How does a binder grip a surface that is partly greasy and partly charged? Our site, on Immunity protein 50 from Actinomycetes, combined apolar side chains on a helix and strands with a loop carrying arginine and glutamates. Burying apolar groups is generally favorable, but a buried charge needs a partner to replace the water it loses.

The target sequence: MSEQGWRELTPETIPALLSVVECGDGCIRELTLRSTYGPDAAQSASVVIDVQHASEPGWVQLTIELRGLVHRKIVDIDTFSWVMLDQPQVVRDEAGLLHLDLDPTGEIRTPADMTQHSHVYLAARQLRWRLDPLPAS

The starting binder, a nanobody: QVQLVESGGGLVQSGDSLRLSCTASGRSSSIIPMGWYRQAPGKRRELVADIYSTGVTYYADSVKGRFTISRDNTKDTVYLQMNSLKPEDTAVYYCNALWFADAADYWGKGTQVTVSS

The predicted pose of the binder on its target:
């Protein structure tokens, strides 16, 4: 159970993942921000998304874990939908920070564009992903 | 039934090479990444290398330049060529595959690699 394989999510690996999962029309089910205090203080996040198989019938849950969280922008207003319109994007900046846009419009965004235009944007030192079956009903 | 069958482990000397292989069987649905994890005594299992069905690869920093992963999609077989082996590469090596339809990781039983000085 706890031995599920976490895999690195980077600009180089995400296209391979997205060739088999379709996040368009997917629903962000959970977005969790976590802070710890004390000598090992750290910020992290996790996002759970119901996504479709790109080429097979069925739904799965994609979990993205963000470790070493540095930036977060979450704008939940009446007109914003937690249903994704397109595939998420990951961009690495010059400092090696990974920028994740969960509110993409199809065009590749810079981190500055994500900051300005995305409703769900997170940046962290490491991103990882895993898949899980949907919970039984 | 899903099976992952590993081979190629053994005892070798520092500087030697080994080639591991792993064949997946039991389901015809997409296998997204296949790869290798390793676990030394008293340590957590760590990702060594994986390869996606598209050919995209990932390597842990500790093995870059020495290890090469490759995949034969026609047989659902992954290979790990391990060159310039060091004593710190000593571990049980586990094959891993993610069957997309199940959203489940599957693991081999592991194969021991021991590198003596």
């Amino acid at each position: 159970m706890s031995e599920q394989g976490w895999r690195e999510l980077t600009p180089e690996t995400i296209p391979a993942l997205l060739s088999v999962v379709e996040c368009g029309d997917g629903c962000i089910r959970e977005l969790t921000l976590r802070s710890t205090y004390g000598p090992d203080a750290a910020q992290s996040a996790s996002v759970v998304i119901d996504v479709q198989h790109a080429s097979e019938p069925g739904w799965v849950q994609l979990t993205i874990e963000l470790r070493g969280l540095v930036h977060r922008k979450i704008v939940d207003i009446d007109t914003f939908s937690w249903v994704m319109l397109d595939q998420p994007q990951v961009v690495r900046d010059e400092a090696g920070l990974l920028h994740l846009d969960l509110d993409p419009t199809g065009e590749i965004r810079t981190p500055a564009d994500m900051t300005q235009h995305s409703h769900v944007y997170l940046a962290a030192r490491q991103l990882r992903w895993r898949l899980d079956p949907l919970p039984a009903s | 039934q899903v099976q992952l069958v590993e081979s190629g482990g053994g005892l070798v000397q520092s500087g030697d090479s080994l080639r591991l292989s792993c064949t997946a069987s039991g389901r015809s649905s997409s296998i997204i990444p296949m790869g290798w994890y390793r676990q030394a005594p008293g340590k957590r299992r760590e990702l060594v290398a994986d390869i996606y069905s598209t050919g995209v690869t990932y390597y842990a920093d500790s093995v870059k330049g020495r290890f090469t992963i490759s995949r034969d999609n026609t047989k659902d077989t992954v290979y790990l060529q391990m060159n310039s082996l060091k004593p710190e590469d000593t571990a049980v090596y586990y094959c891993n595959a993610l069957w997309f339809a199940d959203a489940a990781d599957y693991w081999g039983k592991g194969t021991q690699v021991t590198v003596s000085s």

Residues were numbered sequentially along each chain, without an antibody numbering scheme. All structures and outcomes came from comparing computed complexes, and none was measured. Each new design was made from, and judged against, the best one so far, our working design.

## Design 1: I32L

We began with I32L in CDR1, and predicted binding stayed about level. The binder's isoleucine had rested against target V20, whereas leucine found no consistent partner, and binder V56 and F100 also lost some packing. Those losses carried no evident cost, and we kept the starting sequence.

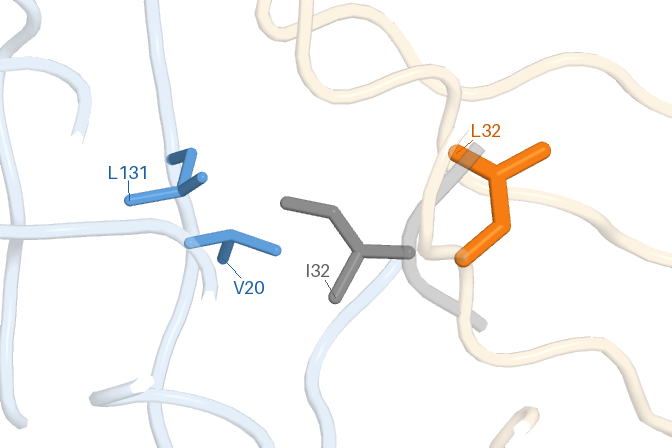
I32L with target V20 and L131, showing the old side chain in gray, the new one in orange and target residues in blue. Here and below, any dashes link polar atoms that lie close in one sampled model; some don't hold up in repeat predictions, and the text doesn't count them.

## Design 2: T54K

Predicted binding for the CDR2 variant T54K was far weaker than for the working design. The threonine had only grazed A16 and S19 on the target's helix, yet with lysine the complex could not be placed reliably. A long, charged side chain may have been hard to accommodate so close to the helix.

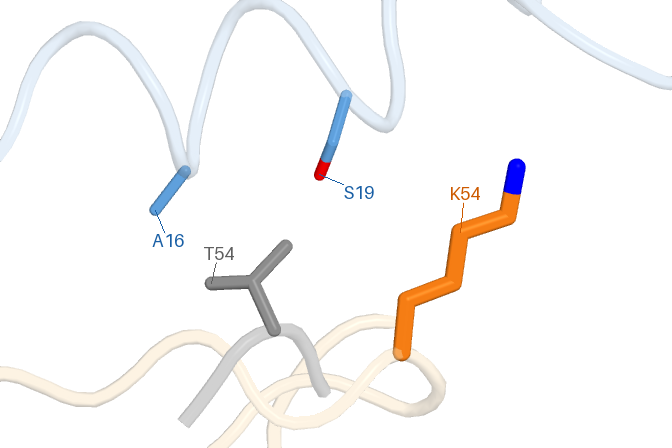
T54K beside target A16 and S19.

## Design 3: Y52P

The binder carrying Y52P, also in CDR2, showed a large loss of predicted affinity. The tyrosine had lain against target T13, A16 and W129 and hydrogen-bonded to W129. Proline offers neither an aromatic face nor a hydroxyl, and it constrains the backbone, which plausibly explains why no dependable binding arrangement emerged.

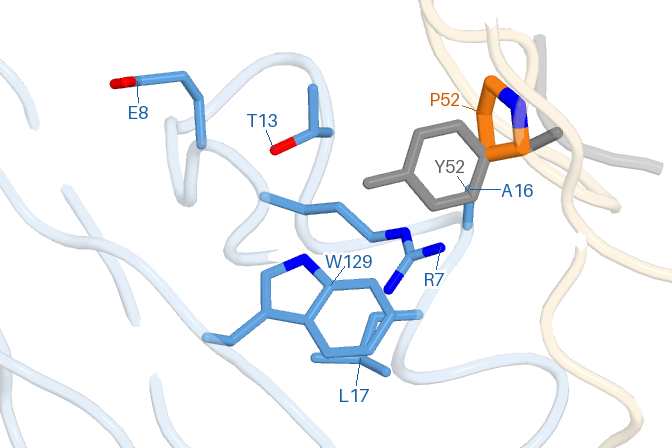
Y52P laid onto the earlier pose, with target residues including T13, A16 and W129.

## Design 4: Y58R

For Y58R, computed binding was much lower. This CDR2 tyrosine had packed against target E8. Arginine might seem a natural partner for a glutamate, but the variant's placement was too uncertain to show any pairing. The starting sequence remained our working design.

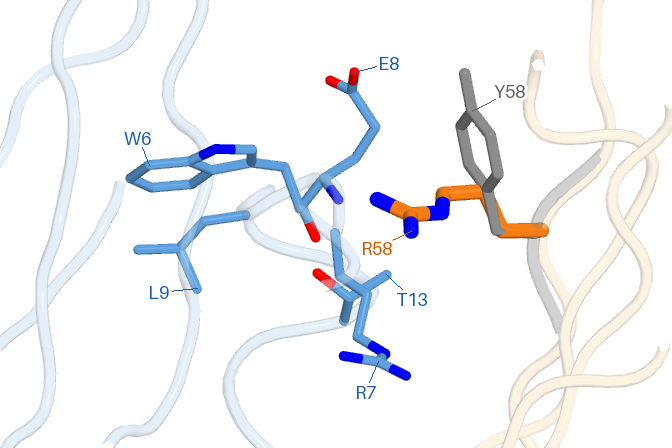
Y58R laid onto the earlier pose, with target residues including R7 and E8.

## Design 5: I32L, P33V and A104R

Combining I32L and P33V in CDR1 with A104R in CDR3 gave a binder predicted to beat the working design. Leucine preserved the contact with target V20, valine gave up proline's packing on target R7 and W129, and neither alanine nor arginine at binder position 104 touched the target consistently.

These contacts did not explain the gain. I32L had been neutral alone, and the other substitutions were never separated, so none could take the credit. We carried all three forward.

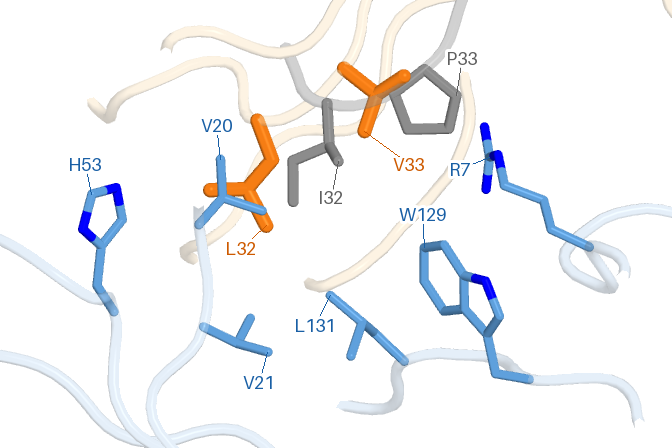
I32L and P33V, with target residues including R7, V20 and W129.

## Design 6: W99S

W99S in CDR3 was predicted to be favorable. Neither side chain made a lasting contact with the target. Elsewhere, binder L32 took over from V56 against target A16, and binder Y37 gained packing on target G5. Removing the bulky ring perhaps let the binder settle differently. This became the working design.

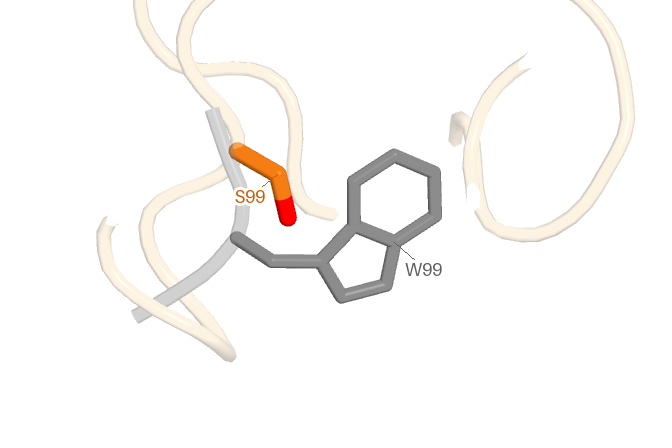
W99S, with no target residue close enough to be drawn.

## Design 7: V56T

With V56T in CDR2, predicted binding moved in neither direction. Threonine has nearly valine's shape, and it lay against the same target residues, E12 and T13. The added hydroxyl seemed tolerated but unrewarded, so we kept valine.

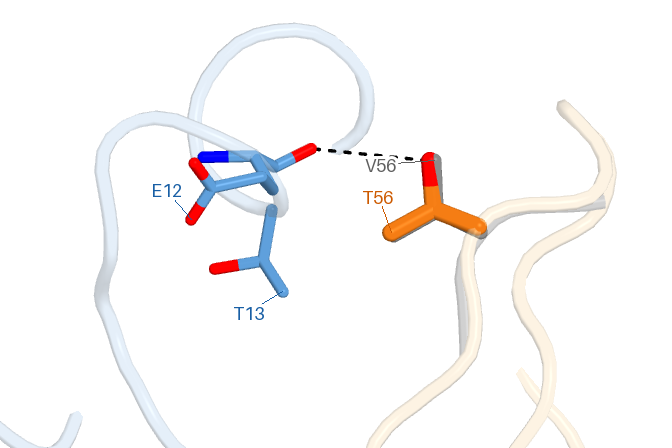
V56T beside target E12 and T13.

## Design 8: L98I

The CDR3 variant L98I appeared to bind more weakly than the working design in the prediction. Leucine had touched target R7, W129 and L131, while isoleucine missed L131. Binder D105 also lost its salt bridge to target R7, although binder L32, V33 and Y37 gained contacts. Branching nearer the backbone may have fitted less well, and leucine stayed.

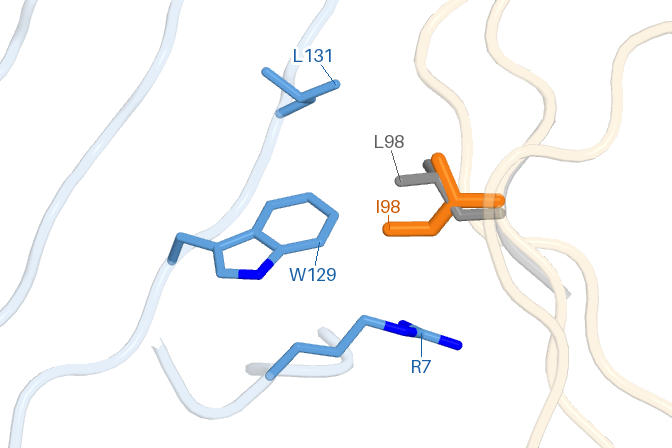
L98I with target R7, W129 and L131.

## Design 9: Y58R

Tried again in the current working design, Y58R showed a loss of predicted affinity. This time a complex could be modelled, in a shifted pose. Tyrosine's packing on target E8 was gone, and the arginine sat near the target's positive R7. Binder V56 and F100 gained contacts, while L32, V33 and Y37 lost some. Lost packing and charge repulsion could account for both results with arginine, and we retained tyrosine.

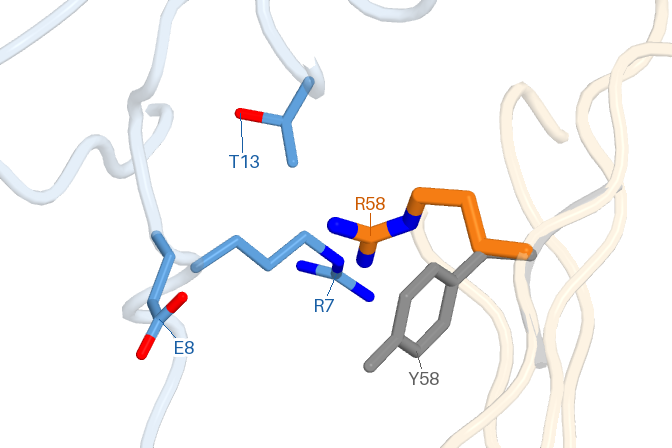
Y58R with the old binder laid onto the new pose, beside target R7, E8 and T13.

## Design 10: Y52R, T54G and L98F

For Y52R, T54G and L98F together, predicted binding was far lower. The original side chains had covered T13 and A16 on the target's helix, along with its R7, W129 and L131. The variant had no trustworthy pose, so blame could not be apportioned, though losing binder Y52 had been costly before. We kept none of these substitutions.

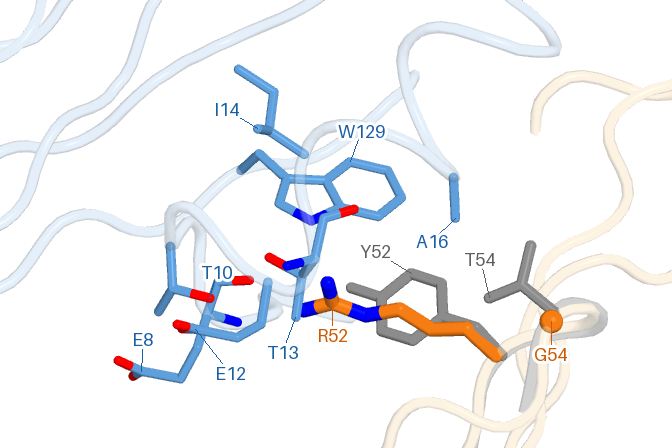
Y52R and T54G laid onto the earlier pose, with target residues including T13, A16 and W129.

## Design 11: D105Q

D105Q in CDR3 gave what was predicted to be a better binder. Aspartate had formed a salt bridge with target R7, whereas glutamine packed on target G5 and hydrogen-bonded to its backbone.

Target R7 changed partners: it lost packing from binder L98 but gained a salt bridge with binder D50 and a hydrogen bond from Y37. Binder R45 also reached target Q4. Giving up a salt bridge probably paid because another replaced it while glutamine engaged the backbone. This became the working design.

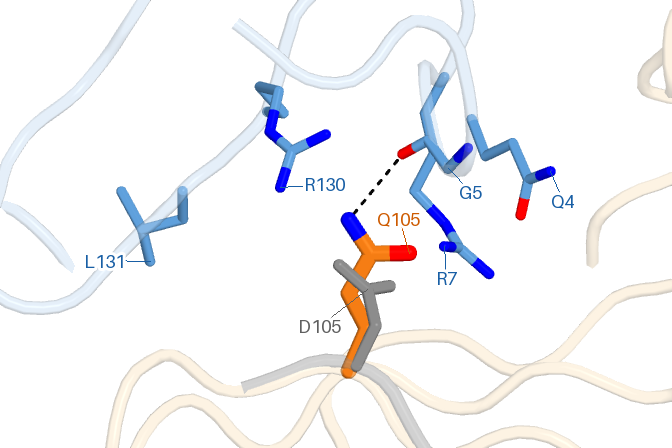
D105Q with target residues including Q4, G5 and R7.

## Design 12: T54N

T54N had essentially no predicted effect. Threonine by now packed on target A16, and asparagine only brushed it. Set beside the lysine result, this suggested that the position tolerated a compact, neutral side chain without needing close packing. Threonine stayed.

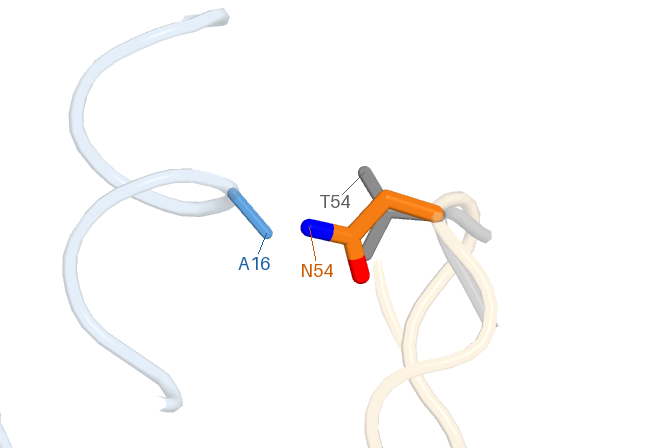
T54N beside target A16.

## Design 13: Y52L

With Y52L, predicted binding went sharply downward. Tyrosine's packing on target T13, A16 and W129 and its hydrogen bond to W129 gave way to an unreliable pose. Leucine is hydrophobic and lacks proline's backbone constraint, so the common cause was probably the missing ring, hydroxyl or both. We kept tyrosine.

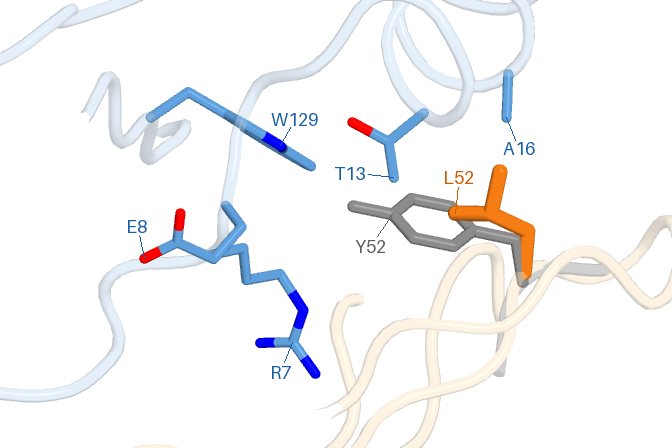
Y52L laid onto the earlier pose, with target residues including T13, A16 and W129.

## Design 14: G35N

Computed binding for G35N, in CDR1, was far below that of the working design. Glycine had made only glancing contact with target R7, and the variant could not be positioned with confidence. An added side chain may have crowded R7 or the binder's own neighboring residues, so glycine stayed.

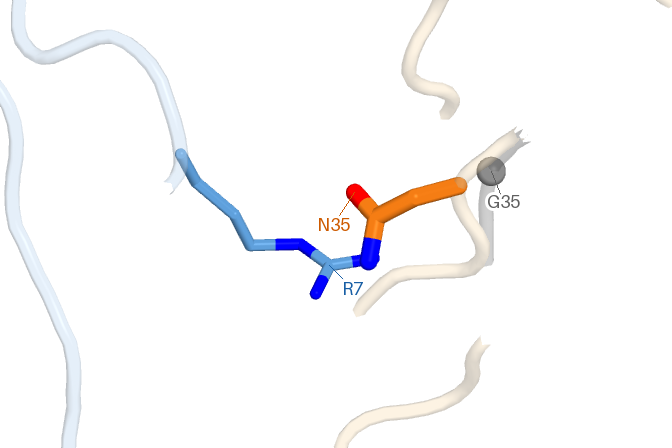
G35N laid onto the earlier pose, beside target R7.

## Design 15: L98I

Repeated in the working design that carried Q105, L98I again showed a loss of predicted affinity. Isoleucine kept leucine's contacts with target W129 and L131 and added R7. Binder V33, Y37 and N96 gained contacts, while L32 lost target A16. Losing L131 therefore could not explain both results, and the contacts left this one unexplained. Leucine was retained.

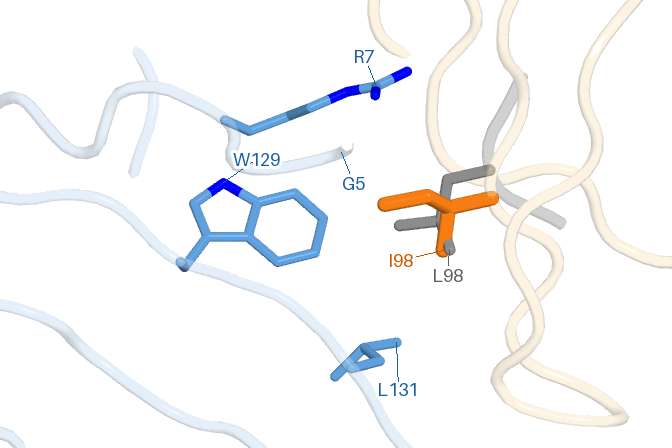
L98I with target G5, R7, W129 and L131.

## The resulting binder

The best overall was design 11, carrying I32L, P33V, W99S, A104R and D105Q. It had a confidently modelled interface and was predicted to bind far better than the start.

Its sequence: QVQLVESGGGLVQSGDSLRLSCTASGRSSSILVMGWYRQAPGKRRELVADIYSTGVTYYADSVKGRFTISRDNTKDTVYLQMNSLKPEDTAVYYCNALSFADARQYWGKGTQVTVSS

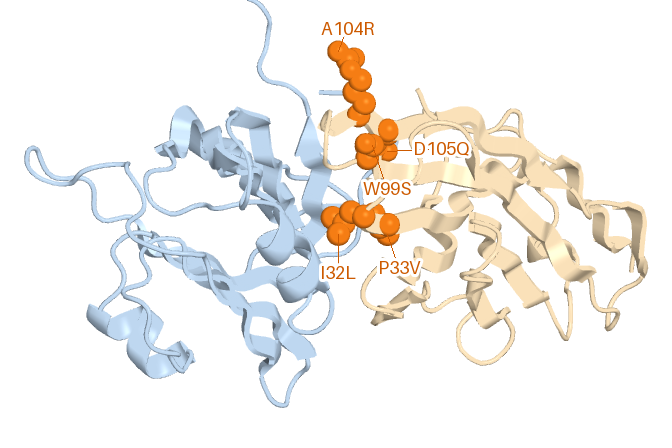
The final complex, with the target in pale blue, the binder in pale orange and side chains that differ from the start as orange spheres.

## What the target wanted

The predictions favored tyrosine at binder position 52, bridging the target's helix and W129, and at 58, against target E8. They preferred leucine at 98, on target W129 and L131. Binder L32 and F100 covered target V20, and A103 nestled against target V60 and L131 to P133, though these were less fully tested.

Along the target's N-terminal loop, the favored arrangement surrounded R7 with binder D50, Y37 and N96, leaving a neutral glutamine at 105 to bond with the G5 backbone. Serine beat tryptophan at binder position 99, away from the target, while compact, neutral residues sufficed at 54 and 56.

The predictions argued against replacing binder Y52, putting positive charge at 54 or 58, using isoleucine at 98, or giving G35 an asparagine side chain. Above all, they favored preserving the apolar fit while leaving the target's arginine room and polar partners.